The target is a DUF1822 family protein from Cyanophyceae: MILVVAFTPENDKEMNMLVEVRPTSGQIYLPPNLQLMALDEEGAVLMEAQTRSSNNFIQLQFSGFPGECFTVKVALGNISVSENFVI

The starting binder is an antibody Fv: VH: EVQLQQSGTVLARPGTSVKMSCKASGYTFTAFNMHWVKQRPGQGLEWIGSIQLRKGRANYKQKFKGKAKLTAVTSASTAYMEVNSLTNEDSAVYYCTRLAQQGGPGYWGQGTLVTVSA VL: DIQMTQTTSSLSASLGDRVTIGCRASQDISNMLNWYQQKPDGAVRLLIYYANYLESGVPSRFSGSGSGTHFSLTISNLEQEDIGTYFCHQGYFNRHTFGSGTKLEIK

A model of the two together, with the target as the first chain:
């Protein structure tokens, strides 16, 4: 699976984030019940998405201020990976 | 079993304000943005804004800044929109919705009809 | 802001027909295009998300295609329940716009 994180300005003070999970090369669909979460600095869920049987990708879009931190968590069953980001 | 239940029809006078509600059930309320959409009679859908429920942060289309105010009471799983300084142009059906941008299903409330008349 | 254009405002077709509704974005939105159906009573539901993914519970006679700036919704084997207005929607980087809608009537 490939994790994509993109940033773009919303206005002078805010940023928009796009967080996306794609299949690896040669696969059409993500596994079902894959969870994608954005967590805030306290570990609380800001936003989440879950795959269904035929998703080519899933994504989250949210905003925040420069200097704030968030964590992207991708989970499938008992296996999860996390990556930290600063806006 | 996801439901967005909106408050009932409002009849209002020009210059007053209206606050309408959207009660969510069947999902983790704070994990999804809540969006509000306006539809004037016989016209299309117009996005008003959204609220990020974990942080209470609202984002508005420019024409609605200062006109609409988005809030929520997360313990009650309820989002609110207040529209101030009502005019005939504010007569519309207003929807709350969880739009499909997050890769999940898009759910819509049944709409709240607001009629503004002198 | 990204303008969404649906040039066909109304469409009349017969039961069993195949129809295609177009939508154009004023700039590249990749595949960030959704299709909503509004029934005559005002109820709105999601049909297609991310250009071509069918929402759960939506009949397989609905399909979407396109990417970038040109998108279409296709309805095969029209049924009476397909009467309504169809809106394209984009939310690229939290900037939301809807097309003006295409009203579908069954003869």
């Amino acid at each position: 699976m490939i994790l994509v994180v993109a940033f773009t300005p919303e206005n002078d003070k805010e940023m928009n984030m796009l967080v996306e999970v794609r299949p690896t090369s040669g696969q059409i669909y993500l596994p079902p019940n894959l969870q994608l979460m954005a967590l805030d600095e306290e570990g609380a869920v800001l936003m989440e998405a879950q795959t269904r049987s035929s998703n080519n990708f899933i994504q989250l879009q949210f905003s925040g201020f420069p200097g704030e931190c968030f964590t992207v968590k991708v989970a499938l069953g008992n296996i999860s990976v996390s990556e930290n980001f600063v806006i | 079993e996801v439901q967005l239940q909106q408050s009932g029809t409002v009849l209002a006078r020009p210059g007053t304000s209206v606050k309408m509600s959207c009660k969510a059930s069947g999902y983790t309320f704070t994990a999804f943005n809540m969006h509000w959409v306006k539809q004037r009679p016989g016209q299309g859908l117009e996005w008003i804004g959204s609220i990020q429920l974990r942080k209470g942060r609202a984002n508005y289309k420019q024409k609605f800044k200062g006109k609409a105010k988005l809030t929520a009471v997360t313990s009650a799983s309820t989002a609110y929109m207040e529209v101030n300084s009502l005019t005939n142009e504010d007569s519309a059906v207003y929807y709350c919705t969880r739009l499909a941008q997050q890769g999940g299903p898009g759910y819509w409330g049944q709409g709240t009809l607001v009629t503004v008349s002198a | 802001d990204i303008q969404m254009t649906q040039t066909t405002s109304s469409l009349s077709a017969s039961l069993g027909d195949r129809v295609t509704i177009g939508c154009r974005a004023s700039q590249d939105i990749s595949n960030m295009l959704n299709w909503y159906q509004q029934k005559p009573d005002g109820a709105v539901r999601l049909l297609i998300y991310y250009a071509n993914y069918l929402e759960s519970g939506v009949p397989s006679r609905f399909s979407g295609s396109g990417s970038g700036t040109h998108f279409s919704l296709t309805i095969s084997n029209l049924e009476q329940e397909d009467i309504g207005t169809y809106f394209c929607h984009q939310g690229y980087f939290n900037r939301h716009t809807f097309g003006s809608g295409t009203k579908l009537e069954i003869k």

The site spans several target strands and their loops. VH faces the hydrophobic target residues Leu46, Met47 and Phe65 and the acidic Asp40, Glu48 and Glu68. VL covers target Leu18, Phe57 and Gln61 and forms salt bridges with target Glu10 and Arg52. Numbering is sequential along each chain, with binder residues marked VH or VL. All structures and binding effects are predictions from modelled interfaces, not measurements.

## Design 1

VH R57K changes an arginine that rests on target Phe65 and pairs with Glu68. VL F93Y changes a ring lying against target Ala6, Thr8, Asn16 and Leu18. For this variant, the interface is predicted to bind worse than that of the starting design, the initial reference. No reliable pose emerges. Lysine's shorter reach or tyrosine's extra hydroxyl may fit poorly.

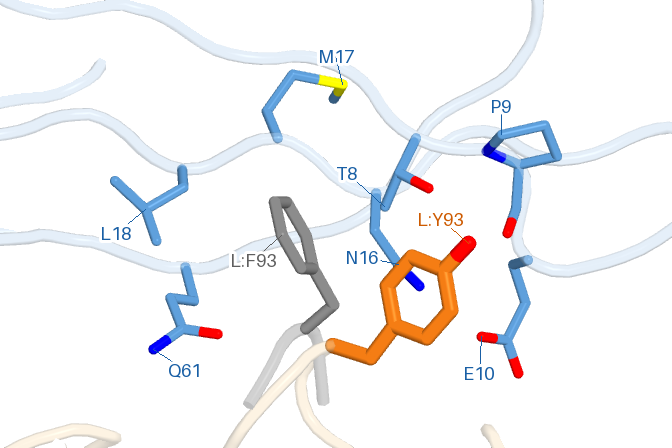
VL F93Y is overlaid on the reference pose near target Thr8, Asn16 and Leu18, with the old side chain gray, the new orange and the target blue. Only one of the repeated predictions is pictured each time, with dashes for its possible hydrogen bonds; some don't hold up in repeat predictions, and the text doesn't count them.

## Design 2

VH R57L replaces the partner of target Glu68, and VL N94D alters a residue whose backbone hydrogen-bonds to target Gln61. The variant is predicted to be affinity-lowering. Its placement is uncertain, but leucine cannot form the salt bridge, and aspartate adds negative charge at an already acidic site.

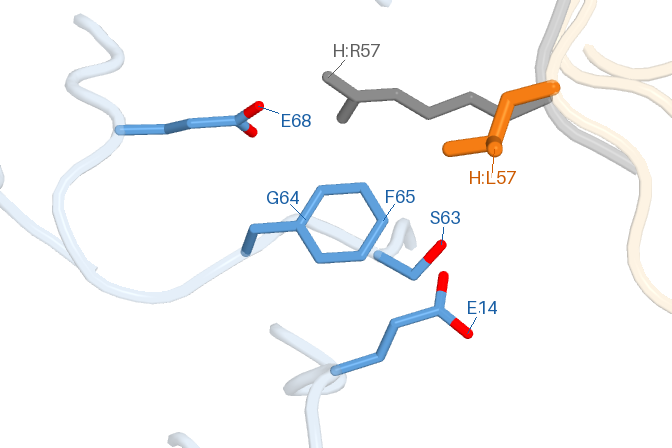
VH R57L is overlaid on the reference pose near target Phe65 and Glu68.

## Design 3

VH N59Y replaces an asparagine that grazes target Glu10, and VL N31Y one without steady target contact. Following these changes, the Fv is expected to bind more weakly. The pose is unresolved, and the sparse original contacts do not explain the loss.

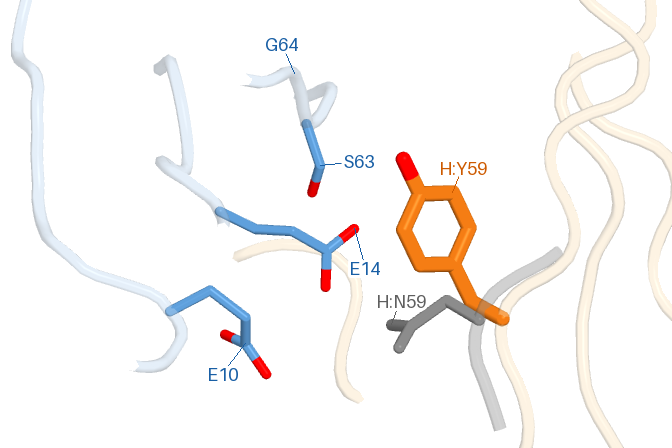
VH N59Y is shown with target Glu10, Glu14 and Ser63.

## Design 4

VH R57A shortens the side chain contacting target Phe65 and Glu68, while VH P105N replaces a proline brushing target Arg52. The target is predicted to be bound far worse than by the reference. No dependable complex is obtained. Every Arg57 replacement accompanies a loss, suggesting that its reach and charge matter, although none is tested alone.

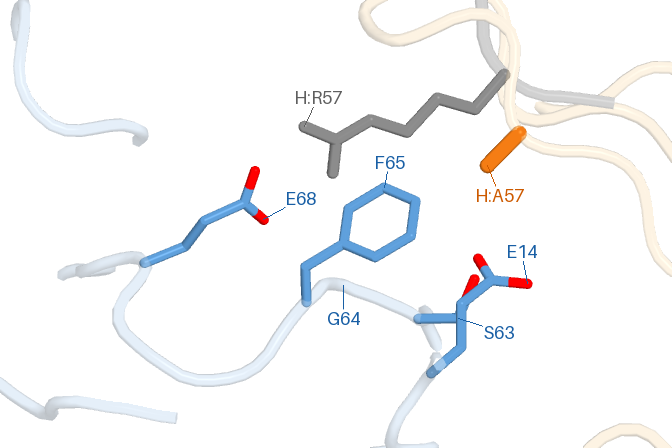
VH R57A is shown with target Phe65 and Glu68.

## Design 5

VH R54F replaces an arginine lying against target Ala44 and Leu46. VL G91H adds a side chain where glycine skims target Gln61. As a result, much predicted affinity is lost. Without a trustworthy pose the cause is unclear, though removing positive charge near target Asp40 may contribute.

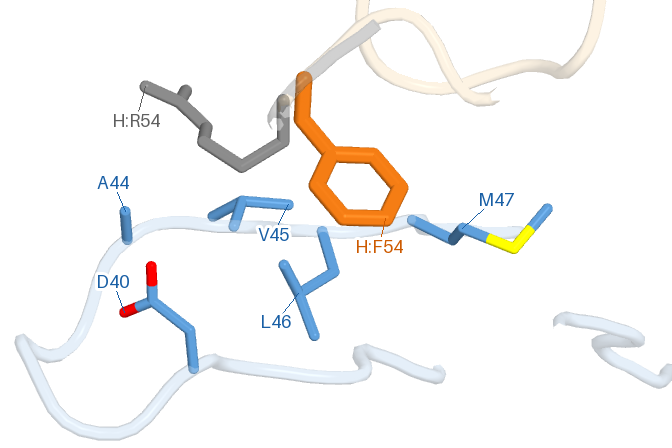
VH R54F is shown with target Asp40, Ala44 and Leu46.

## Design 6

VH K55E reverses the charge of a lysine that pairs with target Asp40 and touches Leu46. VL Y49F removes the hydroxyl from a framework ring against target Arg52. For this variant, the modelled interface binds far worse. Its geometry is uncertain, but repulsion between the new glutamate and target Asp40 is plausible.

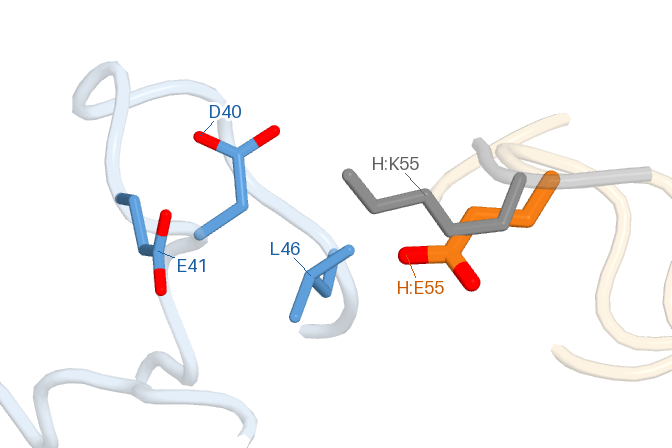
VH K55E is shown with target Asp40, Glu41 and Leu46.

## Design 7

VH F32Y adds a hydroxyl to the ring against target Glu48, and VL Y50F removes one from the ring against target Phe57. The variant is predicted to be affinity-preserving, and the reference stays. Both rings keep their packing, VH Tyr32 hydrogen-bonds to target Glu48, and VL Tyr53 gains a bond to the target Ser54 backbone. The effects may be small or may cancel.

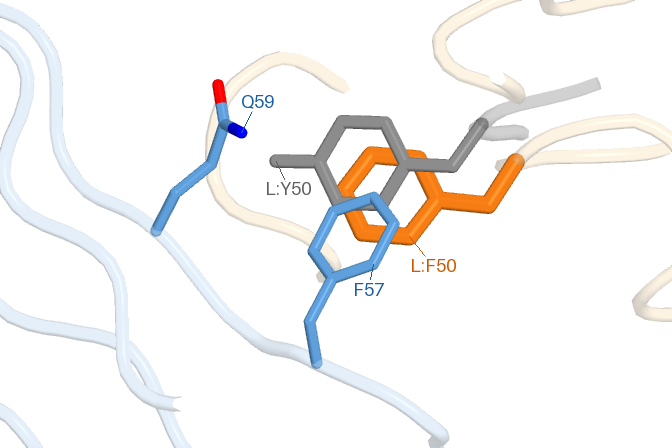
VL Y50F is shown with target Phe57 and Gln59.

## Design 8

VH F32Y, beside target Glu48, now accompanies VH G103N, at a CDR-H3 glycine lightly touching target Gln50, Arg52 and Gln59. Following these changes, the Fv is predicted to bind more strongly and becomes the reference.

VH Asn103 hydrogen-bonds to target Asn55 and the Gln50 backbone, packs against target Ile58, and bonds through its own backbone to target Arg52. VH Tyr32 bonds to target Glu48, and VH Gln102 to that residue's backbone. Since the earlier F32Y pairing is neutral, asparagine filling a polar gap is the likelier cause, though it is not isolated.

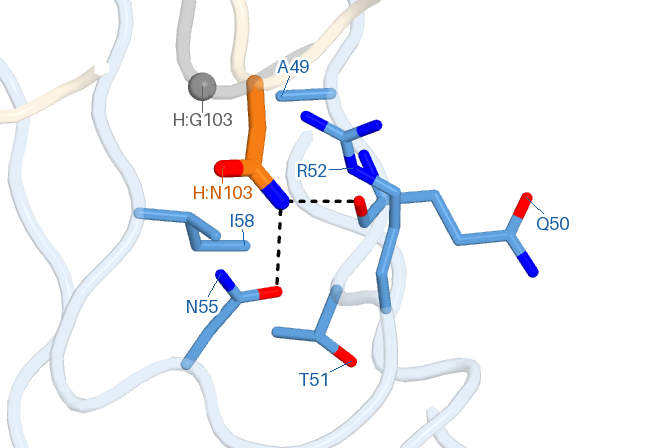
VH G103N is shown with target Gln50, Arg52, Asn55 and Ile58.

## Design 9

VH Y32Q replaces the ring contacting target Glu48, and VL Y53A the ring that packs and hydrogen-bonds along target Ser54 to Asn56. The target is expected to be bound worse than by the reference. VH Gln32 bonds to the target Glu48 backbone but loses the packing, while VL Ala53 makes no lasting contact. Reduced aromatic coverage probably outweighs the contacts gained elsewhere.

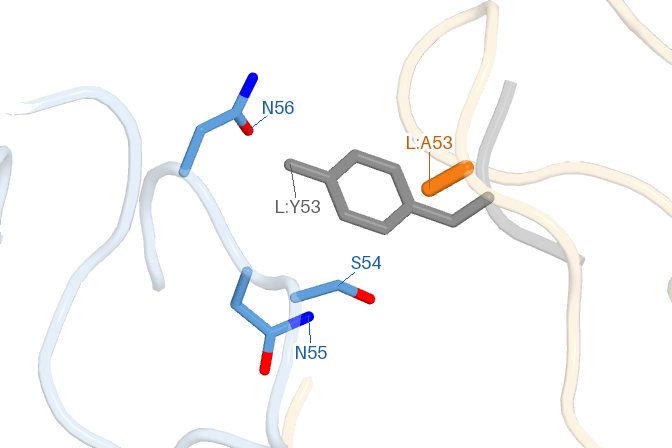
VL Y53A is shown with target Ser54, Asn55 and Asn56.

## Design 10

VH N103S shortens the residue contacting target Gln50, Arg52, Asn55 and Ile58. VL E55Q neutralizes the salt-bridge partner of target Arg52. As a result, computed affinity falls sharply. No pose is well defined, but both changes could loosen the hold around target Arg52.

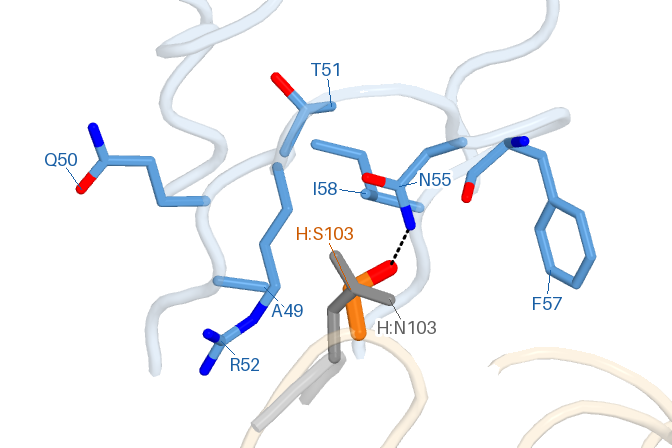
VH N103S is shown with target Gln50, Arg52, Asn55 and Ile58.

## Design 11

VH A31L enlarges a residue that touches target Glu48 and shares a backbone hydrogen bond with it. VH Q101D replaces a glutamine grazing target Gln61. For this variant, the interface is predicted to bind better, and both changes are kept. VH Leu31 retains the old contacts and reaches target Val45, while VH Asp101 has no steady partner on the target. Added hydrophobic packing is a likely reason, although aspartate could influence the loop's shape.

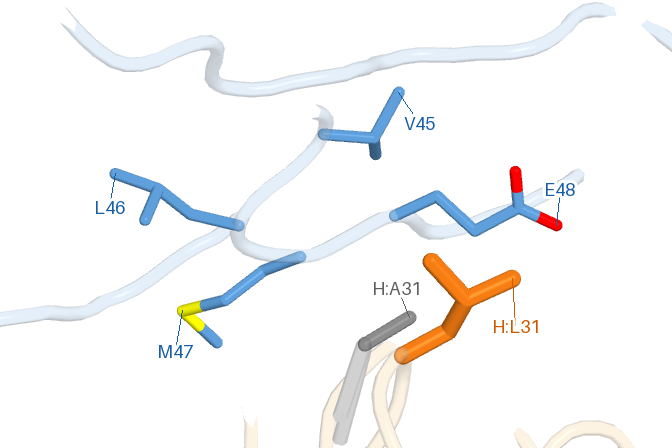
VH A31L is shown with target Val45 and Glu48.

## Design 12

VH N103Q lengthens the amide bonded to target Gln50 and Asn55, and VH G104L replaces a glycine brushing target Arg52. The variant is predicted to be affinity-lowering. VH Gln103 trades those bonds for one to the target Phe57 backbone and packs against target Ala49 and Ile58. The VH Leu104 backbone bonds to target Arg52, but VH Leu31 loses its backbone bond to target Glu48. The extra bulk may shift VH.

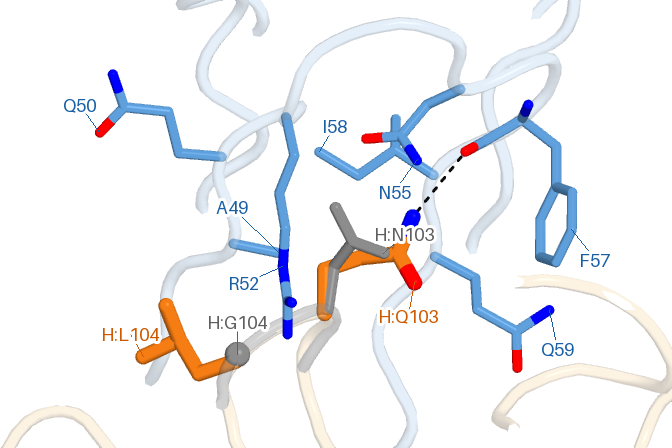
VH N103Q and G104L are shown with target Gln50, Arg52, Asn55 and Phe57.

## Design 13

VH R54Q replaces an arginine that now bonds to the target Val45 backbone and touches Leu46. VL N94G alters the residue whose backbone bonds to target Gln61. Following these changes, the Fv is predicted to bind much more weakly. VH Gln54 still touches target Leu46, but both hydrogen bonds disappear, as does that between VH Tyr32 and target Glu48. Shorter reach, lost charge and a more flexible CDR-L3 may all contribute.

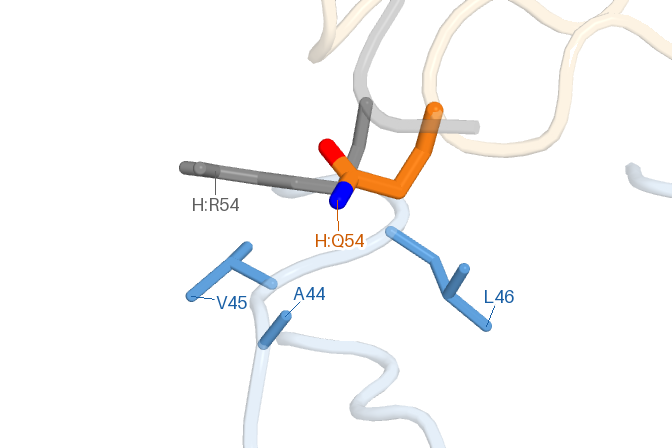
VH R54Q is shown with target Ala44, Val45 and Leu46.

## Design 14

VH L53P changes a residue without steady target contact. VL G91H returns, at a glycine whose backbone now bonds to target Gln61. The target is predicted to be bound better than by the reference, and both changes carry forward.

VL His91 keeps the backbone bond and adds a side-chain bond to target Gln61. Nearby, VL Met32 moves from target Gln59 to Leu18, while VL Tyr50 and Tyr53 gain packing on target Gln59 and Phe57, respectively. Histidine may settle VL, and proline may stiffen CDR-H2. This also points to VH R54F as the liability in design 5, although the backgrounds differ.

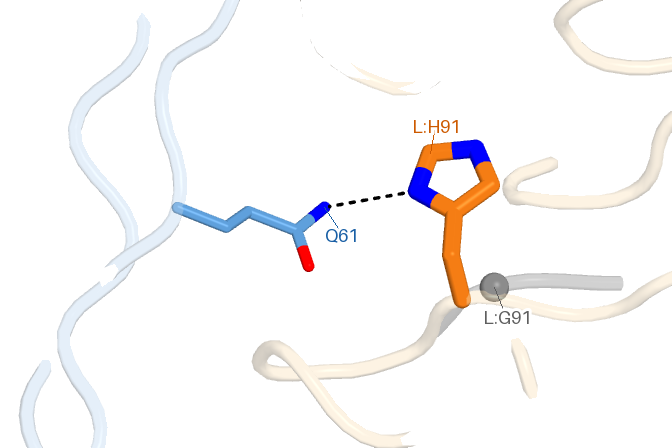
VL G91H is shown with target Gln61.

## Design 15

VH L31Y replaces the leucine against target Val45 and Glu48, and VH G104F the glycine skimming target Arg52. As a result, predicted affinity is lost. Neither ring adds contacts, while VH Arg54 gains salt bridges to target Asp40 and Glu42, so the contacts do not explain the decline.

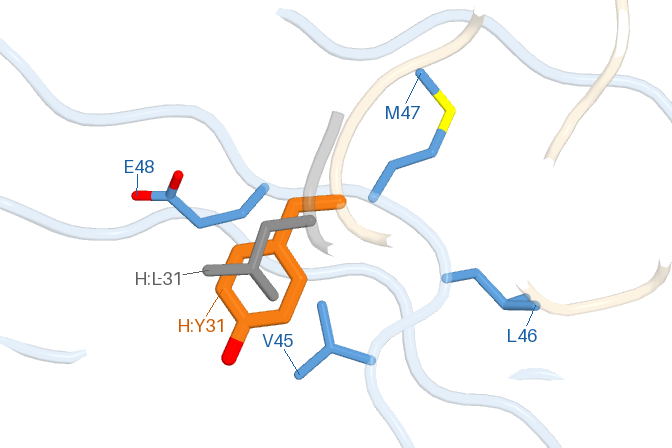
VH L31Y is shown with target Val45 and Glu48.

## Design 16

VH G104A adds a methyl group near target Arg52, and VL M32Y replaces the methionine against target Leu18. For this variant, the modelled interface binds about as well, and the reference stays. VL Tyr32 touches target Leu18, Phe57, Gln59 and Gln61 and hydrogen-bonds to Glu20, while VH Ala104 remains peripheral. VL Tyr53 loses its packing on target Phe57, which may offset the gains.

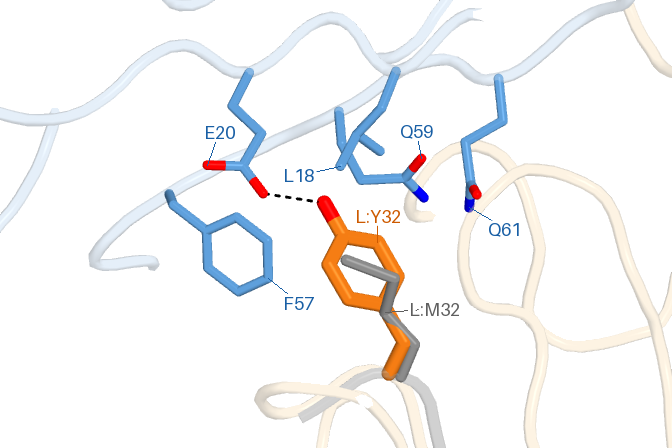
VL M32Y is shown with target Leu18, Glu20, Phe57, Gln59 and Gln61.

## Final design and target preferences

Design 14 is the best overall and is predicted to bind far better than the start. It carries VH A31L, F32Y, L53P, Q101D and G103N, with VL G91H.

Its sequence is: VH: EVQLQQSGTVLARPGTSVKMSCKASGYTFTLYNMHWVKQRPGQGLEWIGSIQPRKGRANYKQKFKGKAKLTAVTSASTAYMEVNSLTNEDSAVYYCTRLADQNGPGYWGQGTLVTVSA VL: DIQMTQTTSSLSASLGDRVTIGCRASQDISNMLNWYQQKPDGAVRLLIYYANYLESGVPSRFSGSGSGTHFSLTISNLEQEDIGTYFCHQHYFNRHTFGSGTKLEIK

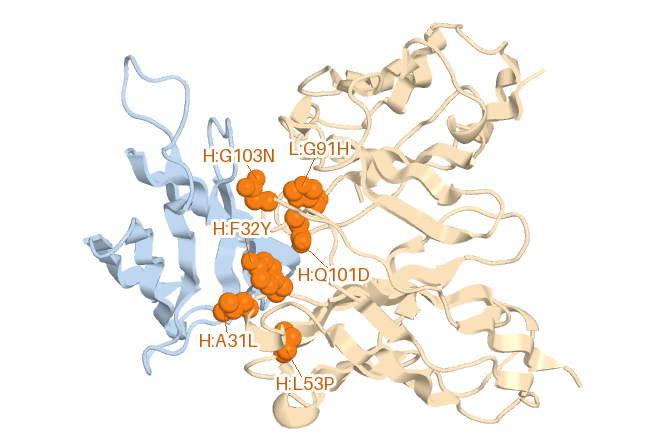
The final complex shows the target in pale blue, the binder in pale orange and the changed side chains as orange spheres.

Because changes come in pairs, single-position preferences are inferences. The predictions favor long, basic side chains at VH 54, 55 and 57, facing the target surface around Asp40, Leu46 and Glu68, and glutamate at VL 55 opposite target Arg52. They also favor leucine at VH 31 against target Val45, asparagine at VH 103 between target Gln50 and Asn55, and histidine at VL 91 beside target Gln61. Aromatic rings at VH 32 and VL 49, 50, 53 and 93 supply much of the packing.

The predictions disfavor removing or reversing those charges, resizing VH Asn103, placing bulky residues at VH 104, and replacing VL Asn94 with glycine or aspartate.